The starting design is a 94-residue minibinder that lays its third helix across a bacterial GFA family protein and reaches a separate patch with its C-terminal tail.

Target: MREGEITGGCMCGMIRYKVTTTPSCSTICHCNDCRLACGAQSVAWFSLPVESFVITKGNPKTYQSSNNATRTFCHECGTSLTYINESRAHEVDVTTSSLDDPEQFPPEKQVYEEHKLSWVKV

Starting binder: GLLKELKKLVKKMMKNKKSSSKDLKKAIKLIKKLMKEDPDNAAAQRSALYFLALLSITYPKNRKELDKAIEEFQKYKEKNGKKKKKKKKKKKHG

This is the structural model for those sequences.
């Protein structure tokens, strides 16, 4: 019964995190890199100041997806967890689907819609 | 330079998390040095924060030390930077 504690993690439970503030934004991304990274037609993310996102169990593995961006994920089960970009390095993007309650931060906008697959209805 | 040395160290740390305590302290020192020696270099400052963010996510047991470094960076940014320049943008992945 503790208010305000919002948590999440990967499918296998090896990596856990907590979130200590409400997001600065929440979006659905249609870009190709997100589709490849998550094996999905589009990916919901929420954004937080880095200090508000804390890994509480395990250690995510990293992949440098460009000169300026790193994605983290669970090595054991593949769940994508975070994205950081040097141009916005004070914030981290977190996969909404990795929340224990993914309804907590519903997306408010979509980005890269020009790359949306024609058969996707979101 | 400092940025190249930092990139090399962090790449090593991402491959071998178990030998990280001394490497993490060294990385934090390099980040602080980078911030102090190039205070007007926006690219260097973004890189310093980027590596702090990455280490904060991947070295959770050391989070207190990393949070302190982030706090020091934010204090510097507030004194020298444009804190509320309204270039509001919803930067996303790509």

On helix 3, binder Tyr50 rests against target Asn68, Ala69 and Ile84 through Glu86, and hydrogen-bonds to target Thr70. Binder Leu49, Ala53, Leu54 and Ile57 add nonpolar contacts around it. From helix 4, binder Arg63 hydrogen-bonds to the target backbone, while in the tail binder His93 sits among target Cys29, Cys34, Trp45 and Tyr83. All structures and binding effects here are predictions from evaluating modelled interfaces, not measurements.

## Candidate 1: positions 17 and 53

Swapping Lys17Arg and Ala53Arg into the starting design is computed to be unfavorable. Binder Arg17 loses the lysine's hydrogen bond to the backbone of target Pro60. Binder Arg53 keeps the alanine's contact with target Val50 and extends to target Ala89 and His90, which binder Leu49 no longer touches. A long, charged side chain may be crowding out a useful neighbor. The starting design remains the running best.

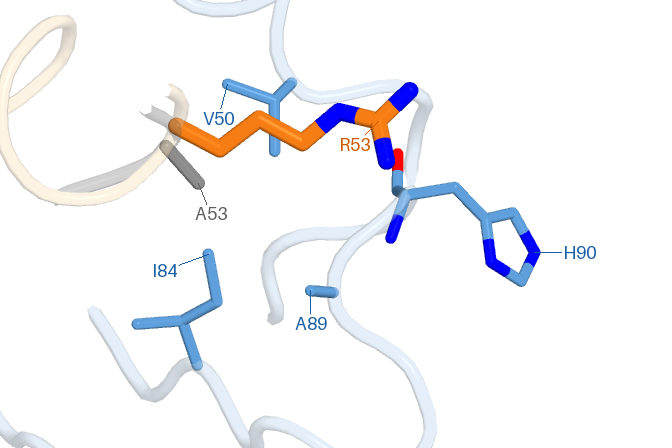
Ala53Arg is shown near target Val50, Ile84, Ala89 and His90, with the old side chain gray, the new one orange and target residues blue. Throughout, dashed lines are the polar contacts of just the one model drawn; the text counts only contacts that most of the models share.

## Candidate 2: positions 67 and 91

With Asp67Ile and Lys91Asp, computed binding goes up. Binder Asp67 had no steady contact, whereas Ile67 packs against target Glu51, and binder Ala53 and Ile57 now reach target Ile84. Binder position 91 only grazes target Arg88 before and after. Removing an acid near a glutamate and a base near an arginine could each ease repulsion. Both swaps enter the running best.

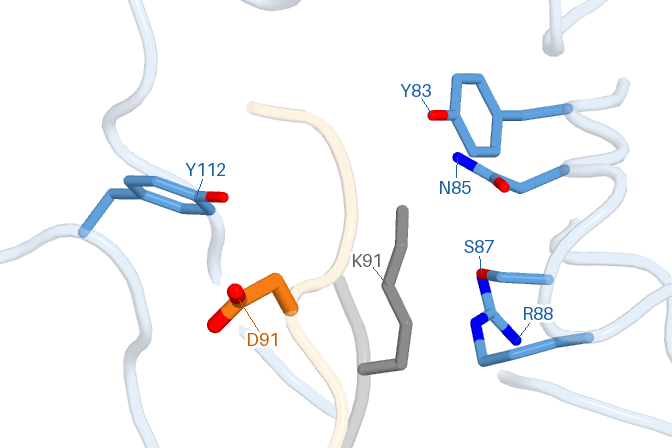
Lys91Asp is shown with target Tyr83, Asn85, Ser87, Arg88 and Tyr112.

## Candidate 3: positions 56 and 63

The pair Ser56Arg and Arg63Lys is predicted to be harmful. Where the serine only brushed target Val50, binder Arg56 hydrogen-bonds to the backbone of target Val50, Glu51 and Phe53. However, binder Lys63 gives up the arginine's bond to the target Glu51 backbone and its packing on target Val54, and binder Ile57 and Ile67 also lose contacts. Relocating the arginine apparently fails to repay these losses, and the running best stands.

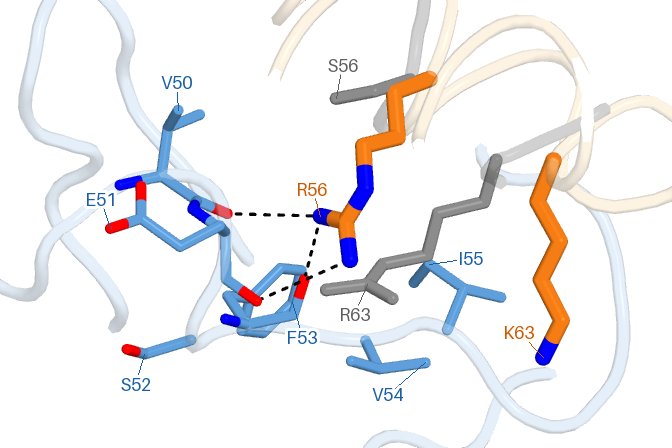
Arg63Lys and Ser56Arg are shown beside target Val50 through Ile55.

## Candidate 4: positions 92 and 94

Lys92Glu with Gly94Ala leaves computed binding about level. Binder position 92 keeps its backbone bond to target Tyr83 but loses packing on target Thr27, a hydrogen bond to target Ser47 and a salt bridge to target Asp93. It also stops placing positive charge near target Arg88, and binder Ala94 packs on target Cys31, so gains may offset losses. Neither swap is kept.

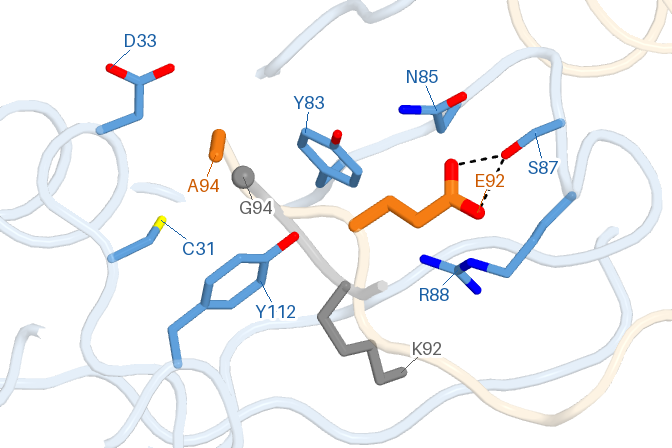
Lys92Glu and Gly94Ala are shown with target residues including Cys31, Tyr83 and Arg88.

## Candidate 5: positions 46 and 53

Arg46Asn and Ala53Leu together are predicted to be severely damaging. The model cannot place this binder with confidence, so there are no new contacts to read. Binder Arg46 had been peripheral, while binder Ala53 packed against target Val50 and Ile84. Leucine may not fit that space, although the asparagine could also contribute. Both swaps are dropped.

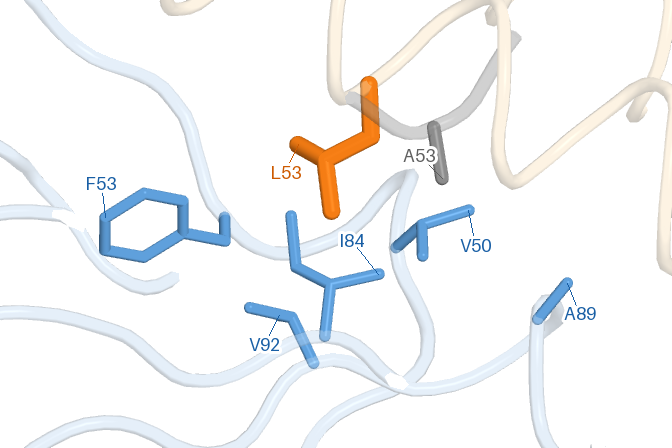
Ala53Leu is shown with target Val50, Phe53, Ile84, Ala89 and Val92.

## Candidate 6: positions 70 and 92

Combining Ile70Phe with Lys92His is computed to be favorable. Binder Ile70 hardly reached target Val50, but the larger, flat Phe70 packs on both Val50 and target His90. Binder His92 retains only the backbone bond to target Tyr83, much as Glu92 did, and binder His93 gains a hydrogen bond to target Trp45. The aromatic packing is a plausible source of the gain, though it is not tested alone. This becomes the running best.

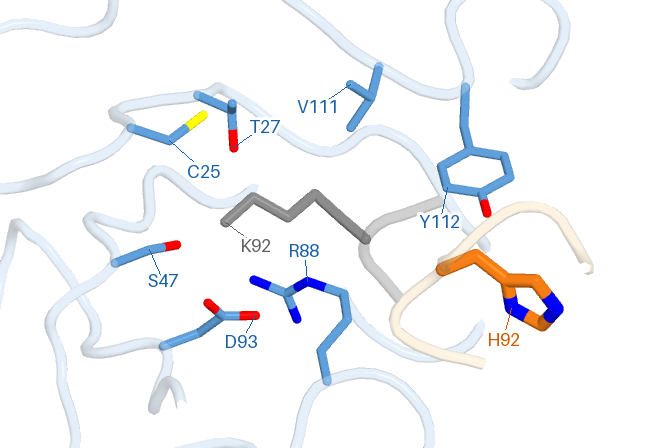
Lys92His is shown with target residues including Thr27, Ser47, Arg88 and Asp93.

## Candidate 7: positions 17, 74 and 94

Lys17Gln, Gln74Lys and Gly94His are jointly predicted to be advantageous. Binder Gln17 restores the bond to the target Pro60 backbone, which the lysine had by now lost. Binder Lys74 replaces a faint contact with a salt bridge to target Glu51.

The tail also slides along by one residue. Where glycine offered little, binder His94 takes over the site lined by target Cys29, Cys34, Trp45 and Tyr83, hydrogen-bonding to target Asp93 and, through a backbone bond, Arg71. A ring that can both pack and hydrogen-bond suits this mixed lining. Binder His93 inherits the backbone bond to target Tyr83, and binder His92 bonds to target Asp93. The three swaps share the credit and join the running best.

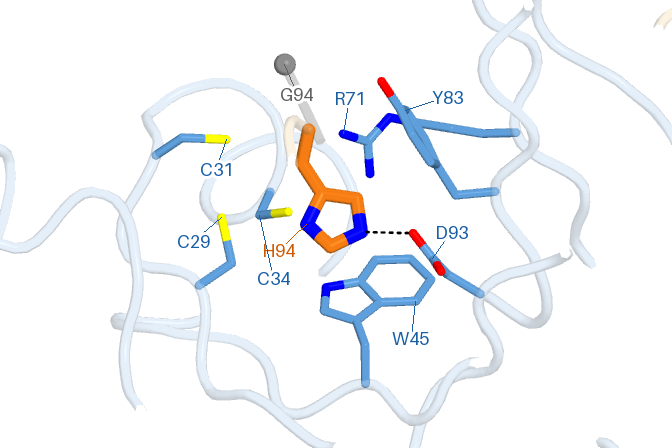
Gly94His is shown with target Cys29, Cys34, Trp45, Arg71, Tyr83 and Asp93, with the old binder laid onto the new pose.

## Candidate 8: positions 59 and 90

Computed binding goes down with Tyr59Phe and Lys90His. Binder Tyr59 had no steady contact, and Phe59 merely skims target Asn59. Binder His90, replacing a lysine that grazed target Ser87, packs on target Cys25 and hydrogen-bonds to target Glu91 and Lys109. These added contacts do not explain the decline. The running best is unchanged.

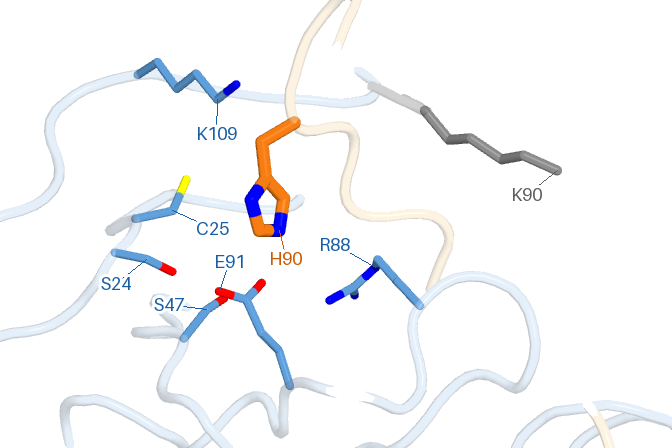
Lys90His is shown near target Cys25, Glu91 and Lys109, with the old binder overlaid on the new pose.

## Candidate 9: positions 89 and 90

Lys89Ser with Lys90His is predicted to be harmless, though no improvement. Binder position 89 goes from no steady contact to brushing target Arg88, and binder His90 now makes a backbone bond to target Tyr112. The histidine's changing partners suggest a loosely held stretch of tail. Neither swap is carried forward.

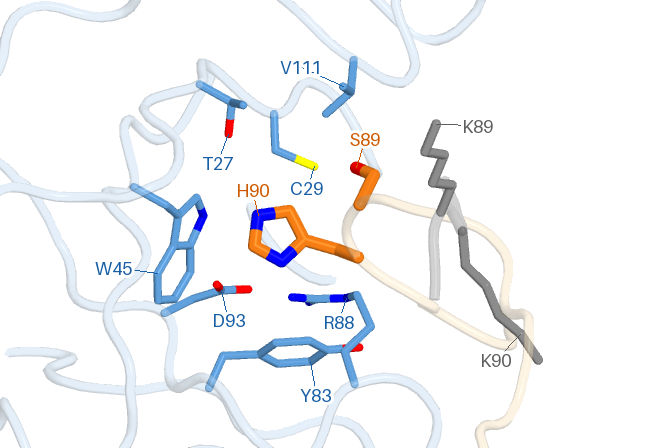
Lys90His and Lys89Ser are shown near target Trp45, Tyr83, Arg88 and Asp93, with the old binder superposed on the new pose.

## Candidate 10: positions 49, 60 and 63

Introducing Leu49Trp, Pro60Tyr and Arg63Trp is computed to be strongly unfavorable. Binder Trp49 meets the same partners as the leucine, binder Tyr60 adds target Gly58 to the proline's contacts, and binder Trp63 packs on target Glu51 instead of bonding to its backbone. Elsewhere, binder Tyr50 loses its bond to the target Thr70 backbone, and binder Ile57 leaves target Val92. The bulky rings may keep helix 3 from seating properly. All are discarded.

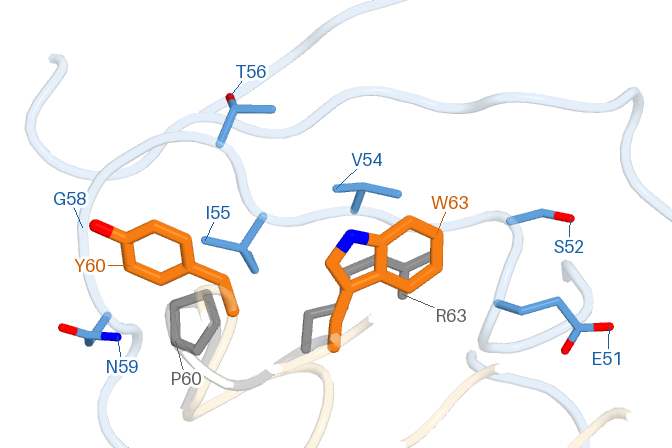
Pro60Tyr and Arg63Trp are shown with target residues including Glu51, Val54, Ile55, Gly58 and Asn59.

## Candidate 11: positions 50 and 54

Tyr50Ser plus Leu54Met is predicted to be damaging. Of the tyrosine's broad footprint and hydrogen bonds to target Thr70, binder Ser50 preserves only packing on target Glu86. Binder Met54 keeps the leucine's contacts with target Thr70 and Ile84 and adds Thr72. The missing ring and its far-reaching hydroxyl are therefore the likelier cause. The running best holds.

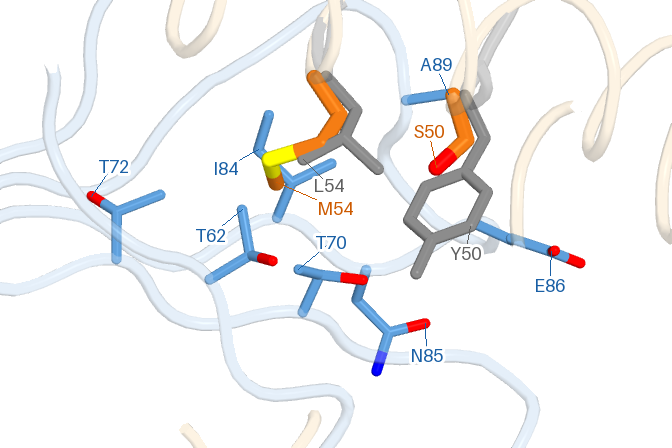
Tyr50Ser and Leu54Met are shown with target residues including Thr70, Thr72, Ile84 and Glu86.

## Candidate 12: positions 14 and 84

Met14Val and Lys84Met are predicted to be tolerated, with no real gain. The shorter binder Val14 scarcely reaches target Thr62, on which the methionine packed, and binder position 84 has no steady contact either way. The packing at this edge seems to matter little. Neither swap is adopted.

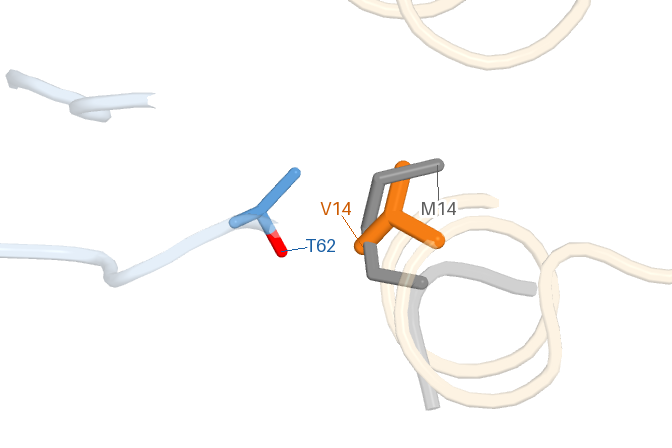
Met14Val is shown beside target Thr62.

## Candidate 13: positions 50, 54 and 93

Under Tyr50Lys, Leu54Tyr and His93Val, computed binding goes down sharply. No reliable pose emerges. The swaps replace binder Tyr50's ring with a flexible charge, enlarge binder Leu54 against target Thr70 and Ile84, and remove the histidine that bonded to target Tyr112. Any of these could be responsible, and none is kept.

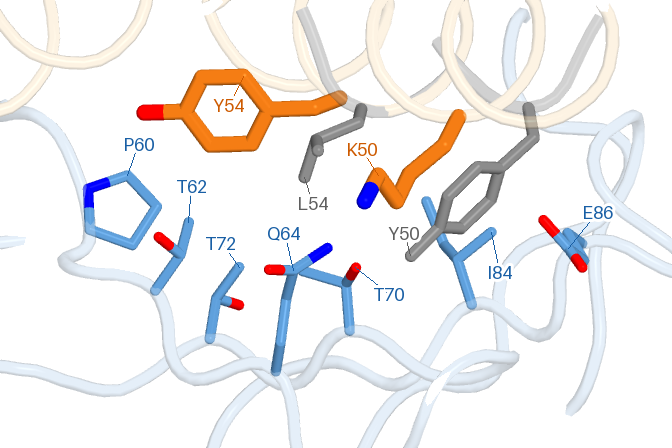
Tyr50Lys and Leu54Tyr are shown with target residues including Thr70, Thr72, Ile84 and Glu86.

## Candidate 14: positions 14 and 90

Pairing Met14Val with Lys90His is computed to be neutral. This time binder Val14 does pack on target Thr62, while binder His90 trades a glancing contact with target Ser87 for one with target Glu91. Both positions appear permissive, and the running best stays.

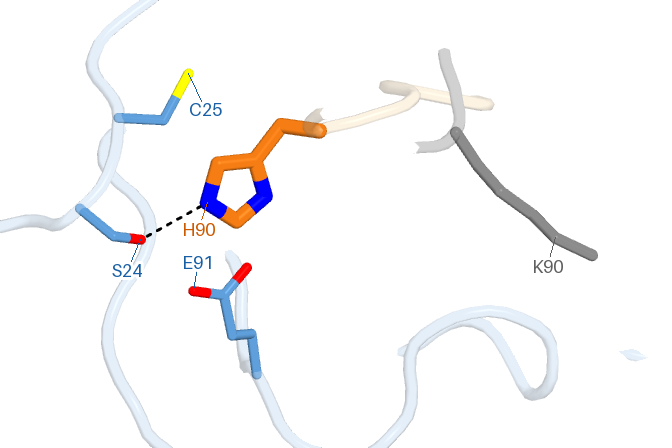
Lys90His is shown with target Ser24, Cys25 and Glu91, with the old binder laid onto the new pose.

## Candidate 15: positions 43, 49 and 70

Ala43Met, Leu49Ala and Phe70Leu are predicted to be harmful as a set. Binder Met43, like the alanine, just grazes target Glu86. Binder Ala49 still meets target Ala89 and His90, but with less surface than leucine offers. Binder Leu70 keeps target Val50 and loses His90. Although binder Phe73 and Lys74 now touch that histidine, thinner packing here plausibly explains the drop. The set is dropped.

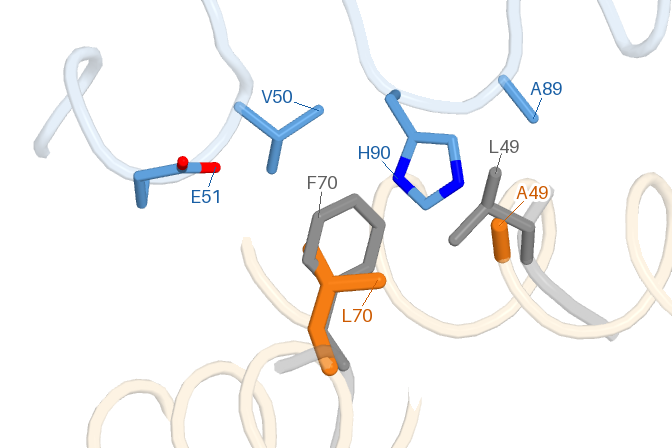
Phe70Leu and Leu49Ala are shown with target Val50, Glu51, Ala89 and His90.

## Candidate 16: positions 44, 89 and 90

Computed binding holds steady with Ala44Ile, Lys89Ser and Lys90His. Binder positions 44 and 89 lack steady contacts before and after, and binder His90 makes a backbone bond to target Lys109. The running best is retained. Since Lys90His keeps appearing in neutral combinations, Tyr59Phe is the likelier cause of the decline in candidate 8.

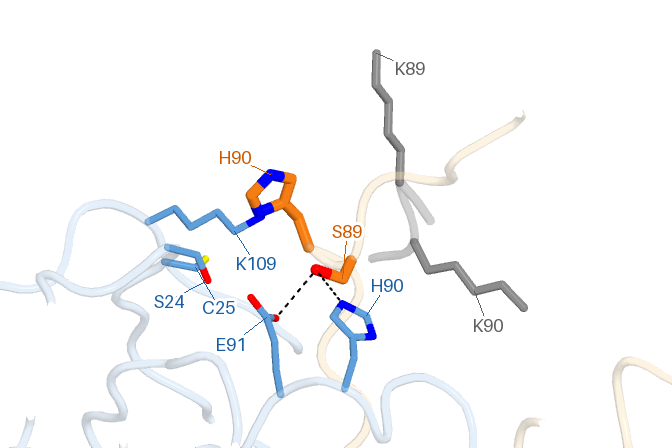
Lys90His and Lys89Ser are shown near target Cys25, Glu91 and Lys109, with the old binder overlaid on the new pose.

## The resulting design

The overall best is candidate 7, which carries Lys17Gln, Asp67Ile, Ile70Phe, Gln74Lys, Lys91Asp, Lys92His and Gly94His. Its interface is confidently modelled, and its predicted binding is far better than that of the starting design.

Final binder: GLLKELKKLVKKMMKNQKSSSKDLKKAIKLIKKLMKEDPDNAAAQRSALYFLALLSITYPKNRKELIKAFEEFKKYKEKNGKKKKKKKKKDHHH

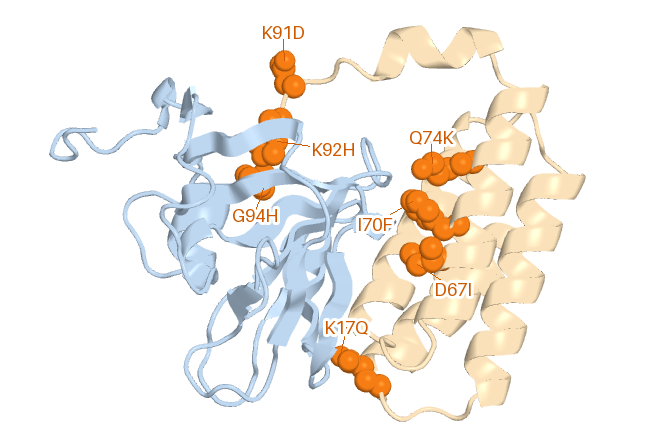
The whole final complex is shown with the target pale blue, the binder pale orange and the side chains that differ from the start as orange spheres.

Because the swaps come in groups, what this target wants at each position is an inference. The predictions favor leaving helix 3 intact: a tyrosine at binder position 50 to pack broadly and bond to target Thr70, a small alanine at 53, and medium-sized nonpolar side chains at 49, 54 and 57 covering target Ile84, Ala89 and their neighbors.

On binder helix 4, they favor arginine at 63 for the target backbone, an aromatic ring at 70 for target Val50 and His90, and a nonpolar 67 and positive 74 beside target Glu51. They also favor binder Gln17 at the target Pro60 backbone, and a histidine-rich tail whose His94 meets target Trp45, Tyr83 and Asp93.

Binder positions 14, 44, 84, 89 and 90 look forgiving. The predictions argue against enlarging binder Ala53, replacing binder Tyr50 or Arg63, and crowding the interface with several large rings at once, even when the new side chains add contacts of their own.